Mutations in an antibody Fv modelled against a fungal carrier domain

The target was the carrier domain of atrochrysone carboxylic acid synthase from Aspergillus terreus.

Target sequence: VDSNSTAARALALVAKEAGMEVTDLQDDAIFANLGVDSLMSLVIAEKFREELGVVVAGSLFLEYPTVGDLKSWLLEYY

Starting Fv, numbered sequentially along each chain: VH: QVQLVQSGAEVKKPGASVKVSCKASGYTFTDTFMHWVRQAPGQGLEWMGYILPRSGLTKYNEKFKGKATMTSDTSASTAYMELSSLRSDDTAVYYCARVQRRRGGFRYWGQGTTVTVSS VL: DIVMTQSPSTLSASVGDRVTITCKASQSVYRFVAWYQQKPGKAPKLLISDASTLQSGVPSRFSGSGSGTEFTLTISSLQPDDFATYFCQQDFILHKTFGQGTKLEIK

Predicted starting complex, target first:
């Protein structure tokens, strides 16, 4: 809930890539239900690396199926 | 100061169930994932899953789906794990654990709850 | 699942020895590895996170290194308090997995 700039920037990047608002990314939201498919997941993972220096598994919705899952991992390391 | 205090040892017969508690203090319980880890006698550590108390979101190691049920009571700052249909190979020490922020790793552990299943 | 394989399973050493325990991941986990010490009847104690970050209160004789698939925990000069079981753990994905453990025994 704090303004962790890396996690906040990552979620903003997800929202931008998926064509949605950051407010759509509630903890229990399932990425597949938000329209994030496997190709988009790969693109987002690469942008995380390139733009933020953040390393995540390449298939976001397989390893981090919900927004809460991804947020949890990001807050652990970033 | 973060503290995780677990319920006491349990002896159960096969077929019974048990509910282990983990009372948390020293941090915002609702905002932090609580993990469960088991250790069978003489064996290594095995991650079982987690719960996020704010929403009740859970994730289970597939091995324990149907065996373990994780819940929480935010008013009591307590996480629970229930094991059903106990068998002798469920005998283990069960830990709750919490990751430290920004540095990773399970920094905070409960003292462990020994569950013994025997006839 | 990402399998973490430790070696050796048992290590006998004397006080003052330099010891090294290795952990191999079945796929790259980058730097996302933690190391734990566990004594009988006690919960594991976090020693190292993020492959090489020493936790507060942990003696400086402990160090960690590695990235990708190979990681090491080193104790530069073994002390009596260090005889315990050691575990590595990958933290790269949500399904955390631990190595099988290395029991460090007095020779």
């Amino acid at each position: 809930v704090d303004s962790n700039s890396t996690a906040a920037r990552a979620l903003a990047l997800v929202a931008k890539e998926a064509g949605m608002e950051v407010t759509d990314l509630q903890d229990d939201a399932i990425f597949a239900n938000l329209g994030v498919d496997s190709l988009m997941s790969l693109v987002i993972a690469e942008k995380f690396r390139e733009e933020l220096g953040v390393v995540v598994a390449g298939s976001l919705f397989l390893e981090y199926p919900t927004v809460g899952d991804l947020k949890s991992w990001l807050l652990e390391y970033y | 100061q973060v503290q995780l205090v677990q319920s006491g040892a349990e002896v159960k017969k096969p077929g019974a169930s048990v509910k282990v508690s983990c009372k948390a203090s020293g941090y915002t319980f609702t905002d932090t994932f609580m993990h469960w880890v088991r250790q069978a006698p003489g064996q290594g550590l095995e991650w079982m899953g987690y719960i996020l108390p704010r929403s009740g979101l859970t994730k289970y190691n597939e091995k324990f789906k149907g065996k373990a049920t994780m819940t929480s009571d935010t008013s009591a700052s307590t996480a629970y794990m229930e094991l059903s249909s106990l068998r002798s190979d469920d005998t283990a020490v069960y830990y709750c654990a919490r990751v430290q922020r920004r540095r990773g790793g399970f920094r905070y552990w409960g003292q462990g709850t020994t569950v013994t299943v025997s006839s | 699942d990402i399998v973490m394989t430790q070696s050796p399973s048992t290590l006998s050493a004397s006080v003052g020895d330099r010891v090294t325990i290795t952990c191999k991941a079945s796929q790259s986990v980058y730097r996302f590895v933690a190391w734990y010490q566990q004594k009988p009847g006690k919960a594991p104690k976090l020693l190292i996170s993020d492959a090489s970050t020493l936790q507060s209160g942990v003696p400086s004789r402990f160090s960690g290194s590695g990235s990708g698939t190979e990681f090491t925990l080193t104790i530069s000069s073994l002390q009596p308090d260090d005889f315990a079981t050691y575990f590595c753990q990958q933290d790269f994905i949500l399904h955390k997995t631990f190595g099988q453990g290395t029991k460090l025994e007095i020779k």

Every structure and effect described here came from a computational prediction, and none was measured.

The first mutant combined heavy-chain R102G and R103L, and it was predicted to bind less well than the starting design, which served as the baseline. Both arginines, in CDR-H3, had formed backbone-to-backbone hydrogen bonds with target E76, and R102 had also rested against target Y78. The mutant could not be placed reliably on the target, so the fate of these contacts was unknown. The baseline was kept.

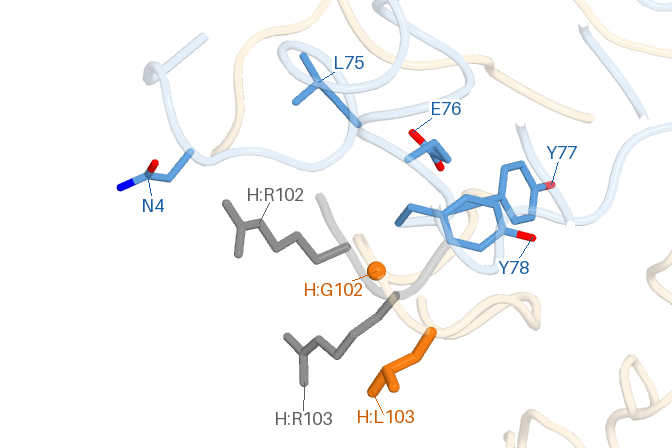
Heavy-chain R102G and R103L are shown with target N4, L75, E76, Y77 and Y78, with old side chains in gray, new ones in orange and target residues in blue. In every panel, a dashed line is a polar contact in that particular model; only those that persist from model to model count as bonds in the text.

Next came heavy-chain R103L with light-chain L94P. Relative to the baseline, predicted affinity was neither raised nor lowered. Heavy-chain L103 lost the backbone hydrogen bond to target E76, and light-chain P94 met target E63 where leucine had touched Y64, D69 and W73. The Fv shifted, and new contacts from heavy-chain F33 to target W73 and E76 may have offset the losses. Neither mutation was retained.

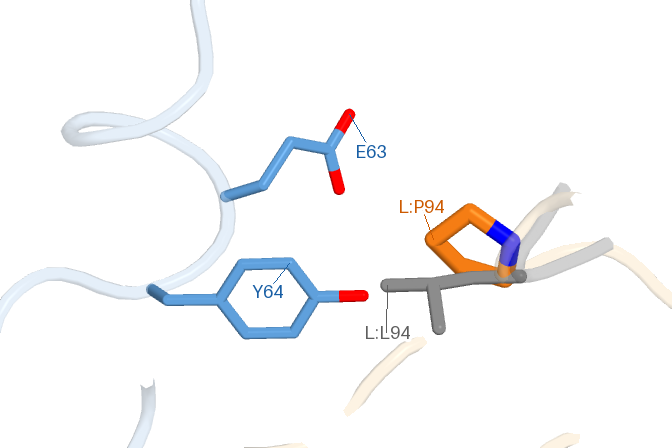
Light-chain L94P is shown near target E63 and Y64, with the old binder laid onto the new pose.

With heavy-chain R54K and light-chain Y30H installed, the Fv was expected to be an inferior binder. The arginine had formed a salt bridge with target D27, and the tyrosine had lain against target V55. No dependable pose emerged to explain the decline, and the pair was dropped.

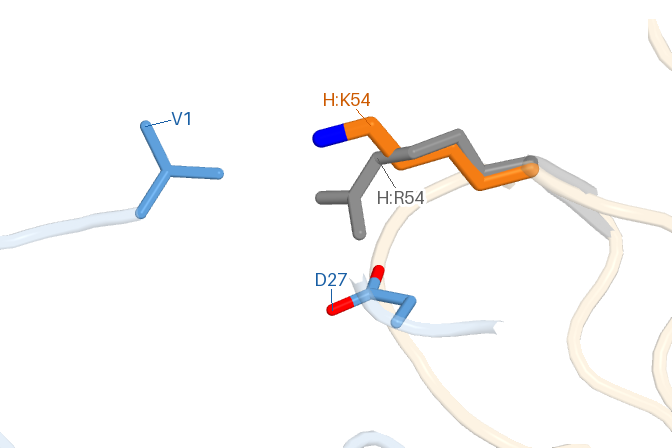
Heavy-chain R54K is shown near target V1 and D27, with the mutant laid onto the baseline pose.

Heavy-chain R103S together with G104H made the modelled interaction far stronger. Both positions gave up their backbone hydrogen bonds to target E76. The serine only grazed the target, but the histidine set a ring against target Y77, where glycine had offered no side chain. The Fv shifted, bringing heavy-chain F33 against target Y64 and W73 and into a backbone hydrogen bond with E76, while the light chain lost some contacts. Better aromatic packing may have accounted for the gain, although neither mutation could be credited alone. This mutant became the baseline.

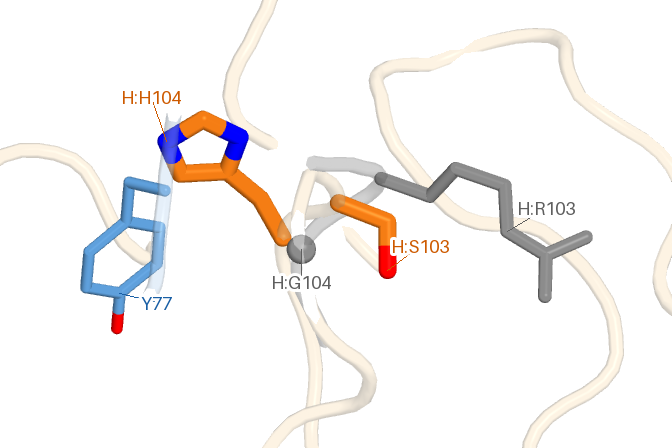
Heavy-chain G104H and R103S are shown with target Y77, with the old binder laid onto the new pose.

After heavy-chain F33I and light-chain L94V, predicted binding deteriorated sharply. The phenylalanine had spanned target Y64, S72, W73 and E76, whereas isoleucine reached only E76. The valine kept its predecessor's contact with target E63 and added Y64. The likelier cause was therefore the exchange of a broad, flat ring for a shorter, branched side chain. The baseline stood.

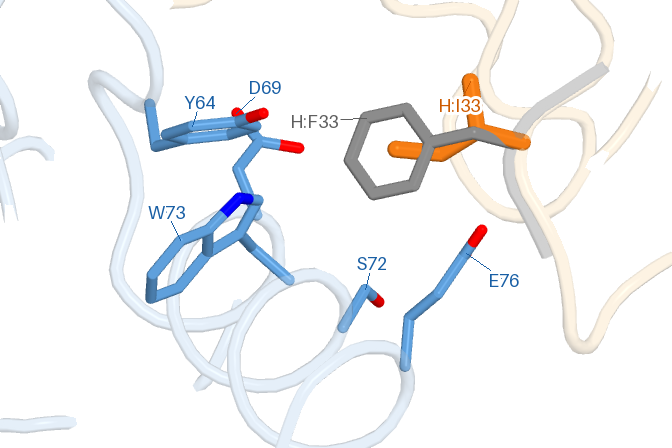
Heavy-chain F33I is shown with target Y64, D69, S72, W73 and E76.

Heavy-chain R54K was then modelled with light-chain R31N, and the pair appeared to enhance binding. By now heavy-chain R54 only brushed target D27, G68 and S72, and lysine was similarly peripheral. Light-chain position 31 made no consistent contact before or after. The contacts did not explain the gain, but both mutations entered the baseline.

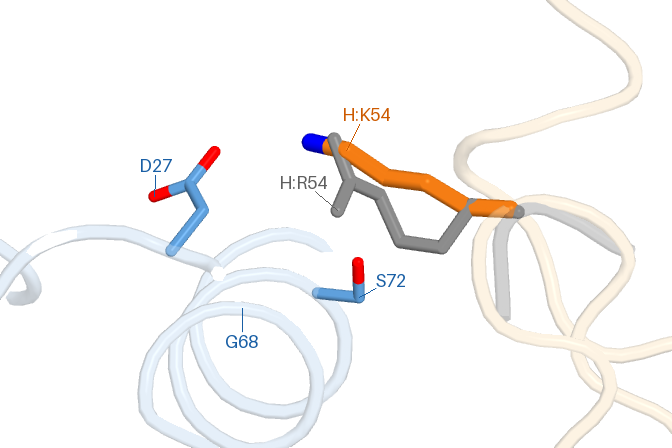
Heavy-chain R54K is shown with target D27, G68 and S72.

The next mutant carried heavy-chain F33W and light-chain F32L. Its computed affinity was lower than that of the baseline. Tryptophan still lay against target Y64, W73 and E76, but lost S72 and the backbone hydrogen bond to E76, suggesting that the larger ring fitted less well. The leucine preserved contact with target V55. Despite new contacts elsewhere with target L75 and R49, the mutant was not adopted.

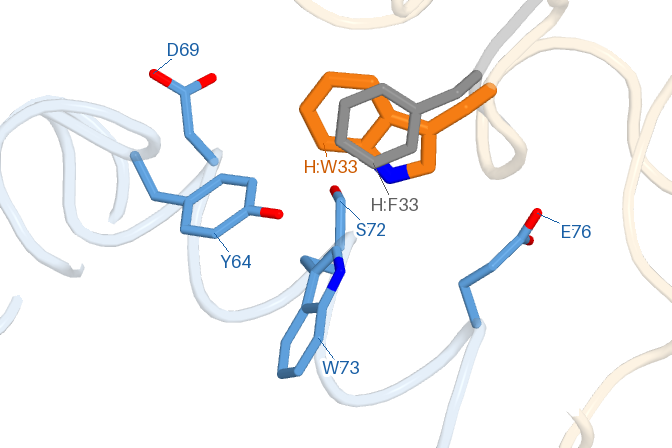
Heavy-chain F33W is shown with target Y64, D69, S72, W73 and E76.

Relative to the baseline, heavy-chain V99R with light-chain F32Y made the predicted interaction far weaker. Arginine kept valine's packing against target E76 and Y77, adding a salt bridge to the first and a hydrogen bond to the second, while tyrosine stayed on target V55. However, packing was lost between heavy-chain R101 and target L75, and between light-chain D91 and target Y77. Burying a long, charged side chain may have cost more than its new bonds repaid. Both mutations were discarded.

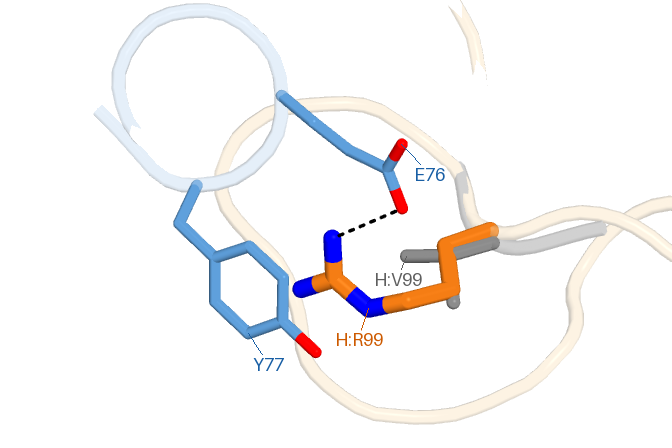
Heavy-chain V99R is shown with target E76 and Y77.

With heavy-chain F33Q and L52D in place, the Fv was predicted to be a much poorer binder. The phenylalanine had covered the target patch around Y64 and W73, and the leucine had rested on target S72. Polar replacements plausibly undermined this packing, and aspartate may have been repelled by the acidic surface nearby, but without a trustworthy pose this remained conjecture. The baseline was unchanged.

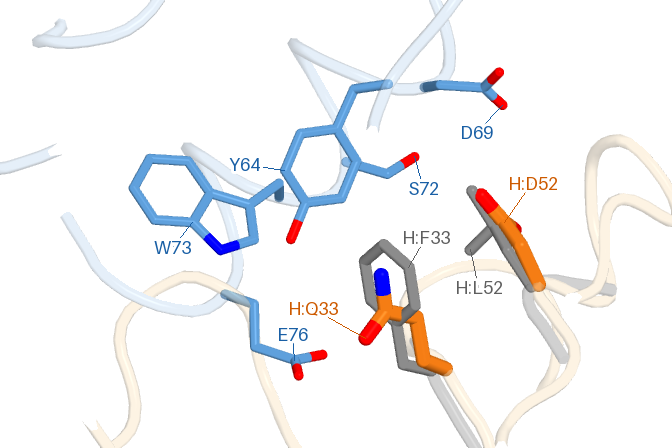
Heavy-chain F33Q and L52D are shown with target Y64, D69, S72, W73 and E76, with the mutant laid onto the baseline pose.

Following heavy-chain R101N and light-chain Y30H, modelled binding deteriorated. Arginine had reached target L75, whereas the shorter asparagine merely skimmed E76, and heavy-chain F33 also lost its packing against that glutamate. The histidine maintained contact with target V55, so the visible losses lay in the heavy chain, although Y30H could not be cleared of a role. Neither was kept.

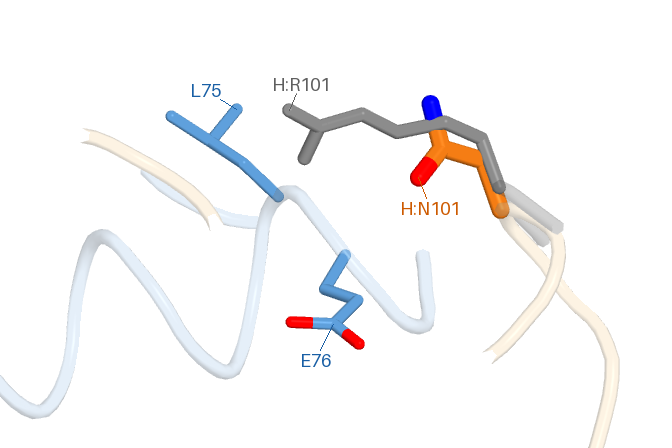
Heavy-chain R101N is shown with target L75 and E76.

Heavy-chain F33L was modelled alongside light-chain F92Y, and together they appeared to impair binding severely. Leucine retained target S72 and E76 but lost the aromatic Y64 and W73. The tyrosine kept target V55 and V56 and gained hydrogen bonds, including to the backbone of V56 and A57. The Fv shifted, and CDR-H2 exchanged its contacts with target P65, D69 and S72 for others. The added bonds seemingly could not compensate, and the baseline stood.

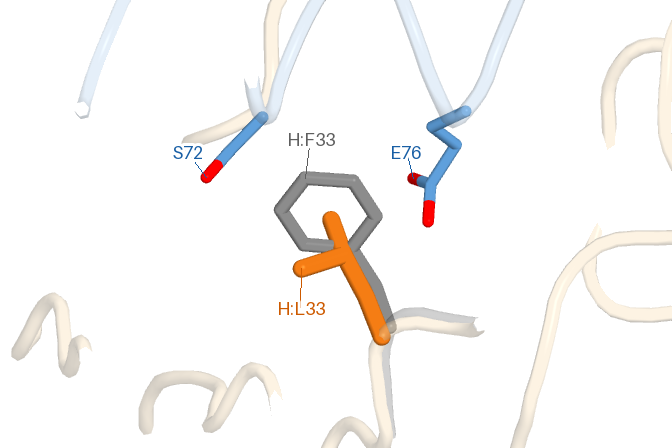
Heavy-chain F33L is shown with target S72 and E76, with the old binder laid onto the new pose.

Another mutant paired heavy-chain K54Y with light-chain Y30I. Its predicted affinity fell far below the baseline. Where lysine had made only glancing contact, tyrosine hydrogen-bonded to target D27 and lay against D27 and G68. The isoleucine stayed on target V55. Meanwhile heavy-chain F33 lost target S72, and heavy-chain K59 lost a hydrogen bond to the backbone of target L62. Closer contact at the rim may have disturbed the rest of the interface. The pair was rejected.

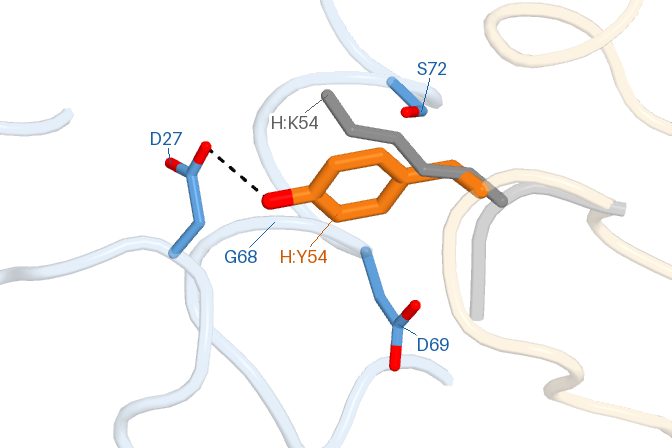
Heavy-chain K54Y is shown with target D27, G68, D69 and S72.

With heavy-chain H35G and Y50L installed, the Fv was expected to be a greatly inferior binder. The histidine had made no lasting target contact, and the tyrosine had only brushed target E63 and Y64, so direct contacts did not explain the loss. These residues may have supported the binding loops, but the mutant's placement was too uncertain to tell. It was set aside.

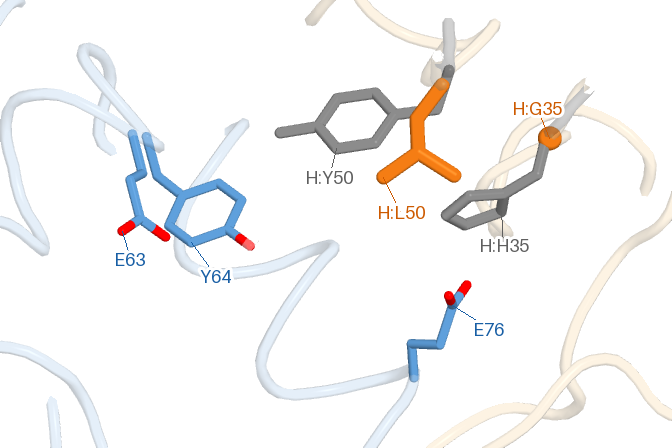
Heavy-chain Y50L and H35G are shown with target E63, Y64 and E76, with the mutant laid onto the baseline pose.

Heavy-chain R101G alone made the computed interaction far weaker. Glycine lost the packing against target L75 and scarcely reached E76. This single mutation isolated the arginine, whose long aliphatic stem probably suited the leucine, although glycine may also have loosened CDR-H3. The baseline kept its arginine.

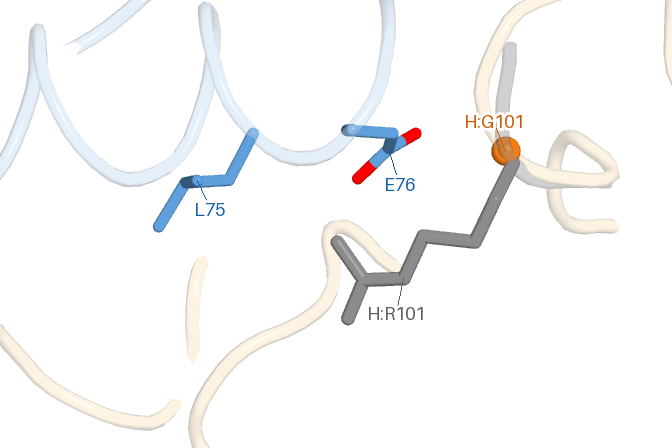
Heavy-chain R101G is shown with target L75 and E76.

After heavy-chain T32H, predicted binding improved. Threonine had hardly reached target E76, but the longer histidine both lay against it and formed a hydrogen bond, as suits an imidazole beside a glutamate. Heavy-chain R101 also gained a hydrogen bond to the backbone of target L75, and heavy-chain R102 settled against target Y77. The mutation joined the baseline.

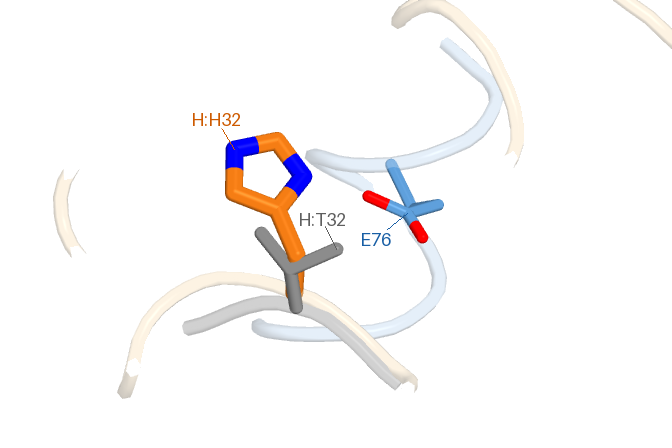
Heavy-chain T32H is shown with target E76.

Light-chain F32K and I93V were considered next. Relative to the baseline, they lowered the computed affinity. Lysine abandoned the phenylalanine's contact with target V55 and only grazed Y78, while valine withdrew from target V56 and just brushed A57. Light-chain F92 picked up target V56, but the nonpolar patch was probably less well covered overall. Neither mutation was retained.

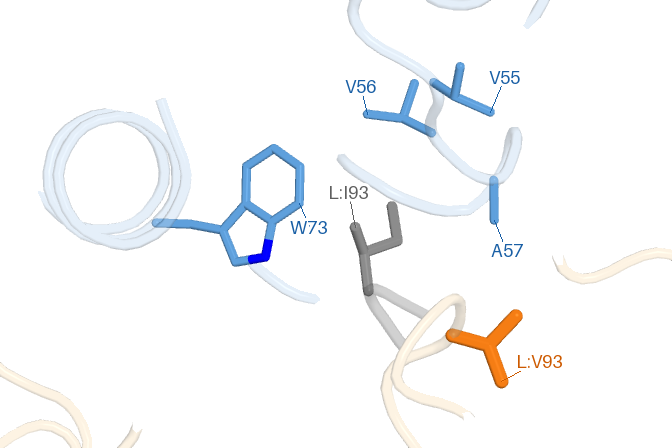
Light-chain I93V is shown with target V55, V56, A57 and W73.

With heavy-chain K54E and R101L installed, the Fv was predicted to be a far poorer binder. Glutamate lost the lysine's faint contact with target S72. Leucine gave up both the packing and the hydrogen bond at target L75 and lay instead against E76, from which heavy-chain H32 disengaged. The leucine may have displaced the histidine, and the loss of positive charge probably ill suited this acidic target. The baseline stood.

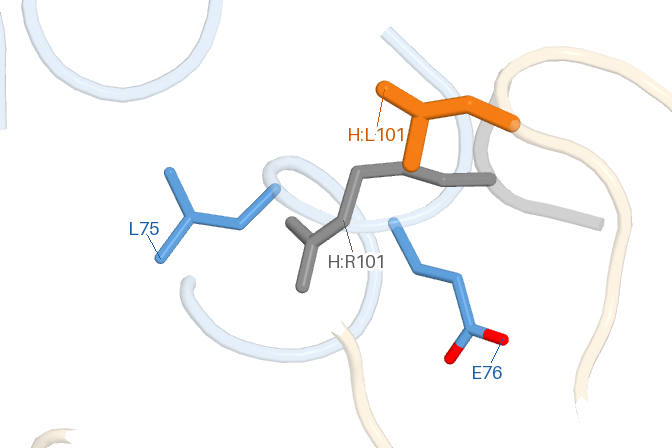
Heavy-chain R101L is shown with target L75 and E76.

Light-chain L94I made the modelled interaction neither appreciably stronger nor weaker. Isoleucine kept the contact with target E63 and lost that with A57, suggesting that the latter contributed little. The leucine was retained.

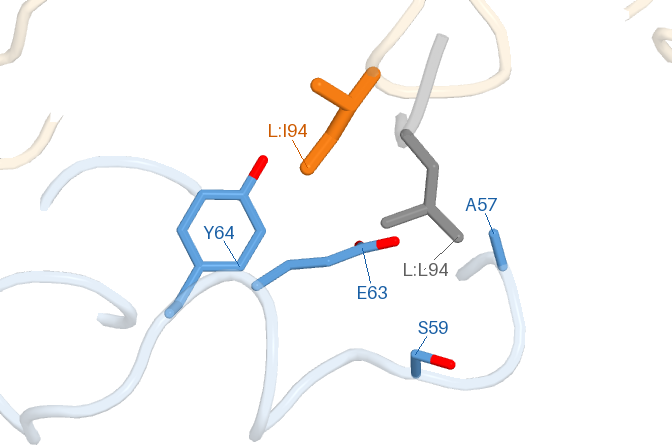
Light-chain L94I is shown with target A57, S59, E63 and Y64.

The best design overall carried heavy-chain T32H, R54K, R103S and G104H with light-chain R31N. It had a confidently modelled interface and was predicted to bind far better than the starting Fv.

Final sequence: VH: QVQLVQSGAEVKKPGASVKVSCKASGYTFTDHFMHWVRQAPGQGLEWMGYILPKSGLTKYNEKFKGKATMTSDTSASTAYMELSSLRSDDTAVYYCARVQRRSHGFRYWGQGTTVTVSS VL: DIVMTQSPSTLSASVGDRVTITCKASQSVYNFVAWYQQKPGKAPKLLISDASTLQSGVPSRFSGSGSGTEFTLTISSLQPDDFATYFCQQDFILHKTFGQGTKLEIK

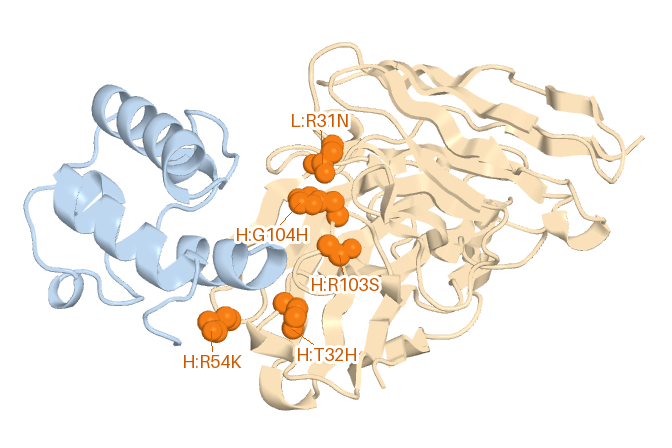
The whole final complex is shown with the target in pale blue, the Fv in pale orange and the side chains that differ from the start as orange spheres.

The predictions favored a binder that gripped the target from S72 to Y78, together with neighboring Y64. Heavy-chain position 33 was best served by phenylalanine, spanning target Y64, S72, W73 and E76. Every mutant with an aliphatic, polar or larger aromatic residue there fared worse, although each carried a second mutation. Single mutations supported histidine at heavy-chain position 32, bonded to target E76, and the long arginine at heavy-chain position 101, against target L75. Target Y77 was met by the compact heavy-chain V99, by heavy-chain R102 and H104 (introduced with S103), and by a hydrogen bond from light-chain D91.

Around this center, the favored design covered target V55 to A57 with the aromatic and aliphatic light-chain residues Y30, F32, F92, I93 and L94, the last of which tolerated isoleucine. Heavy-chain S55 and K59 supplied polar partners for target D69 and E63. The predictions disfavored mutants that put charges at nonpolar packing positions, shortened heavy-chain R101, placed tyrosine or glutamate at heavy-chain position 54, or trimmed heavy-chain H35 and Y50, though most of this evidence came from paired mutations. Extra hydrogen bonds or salt bridges did not rescue predicted binding in mutants that lost established packing.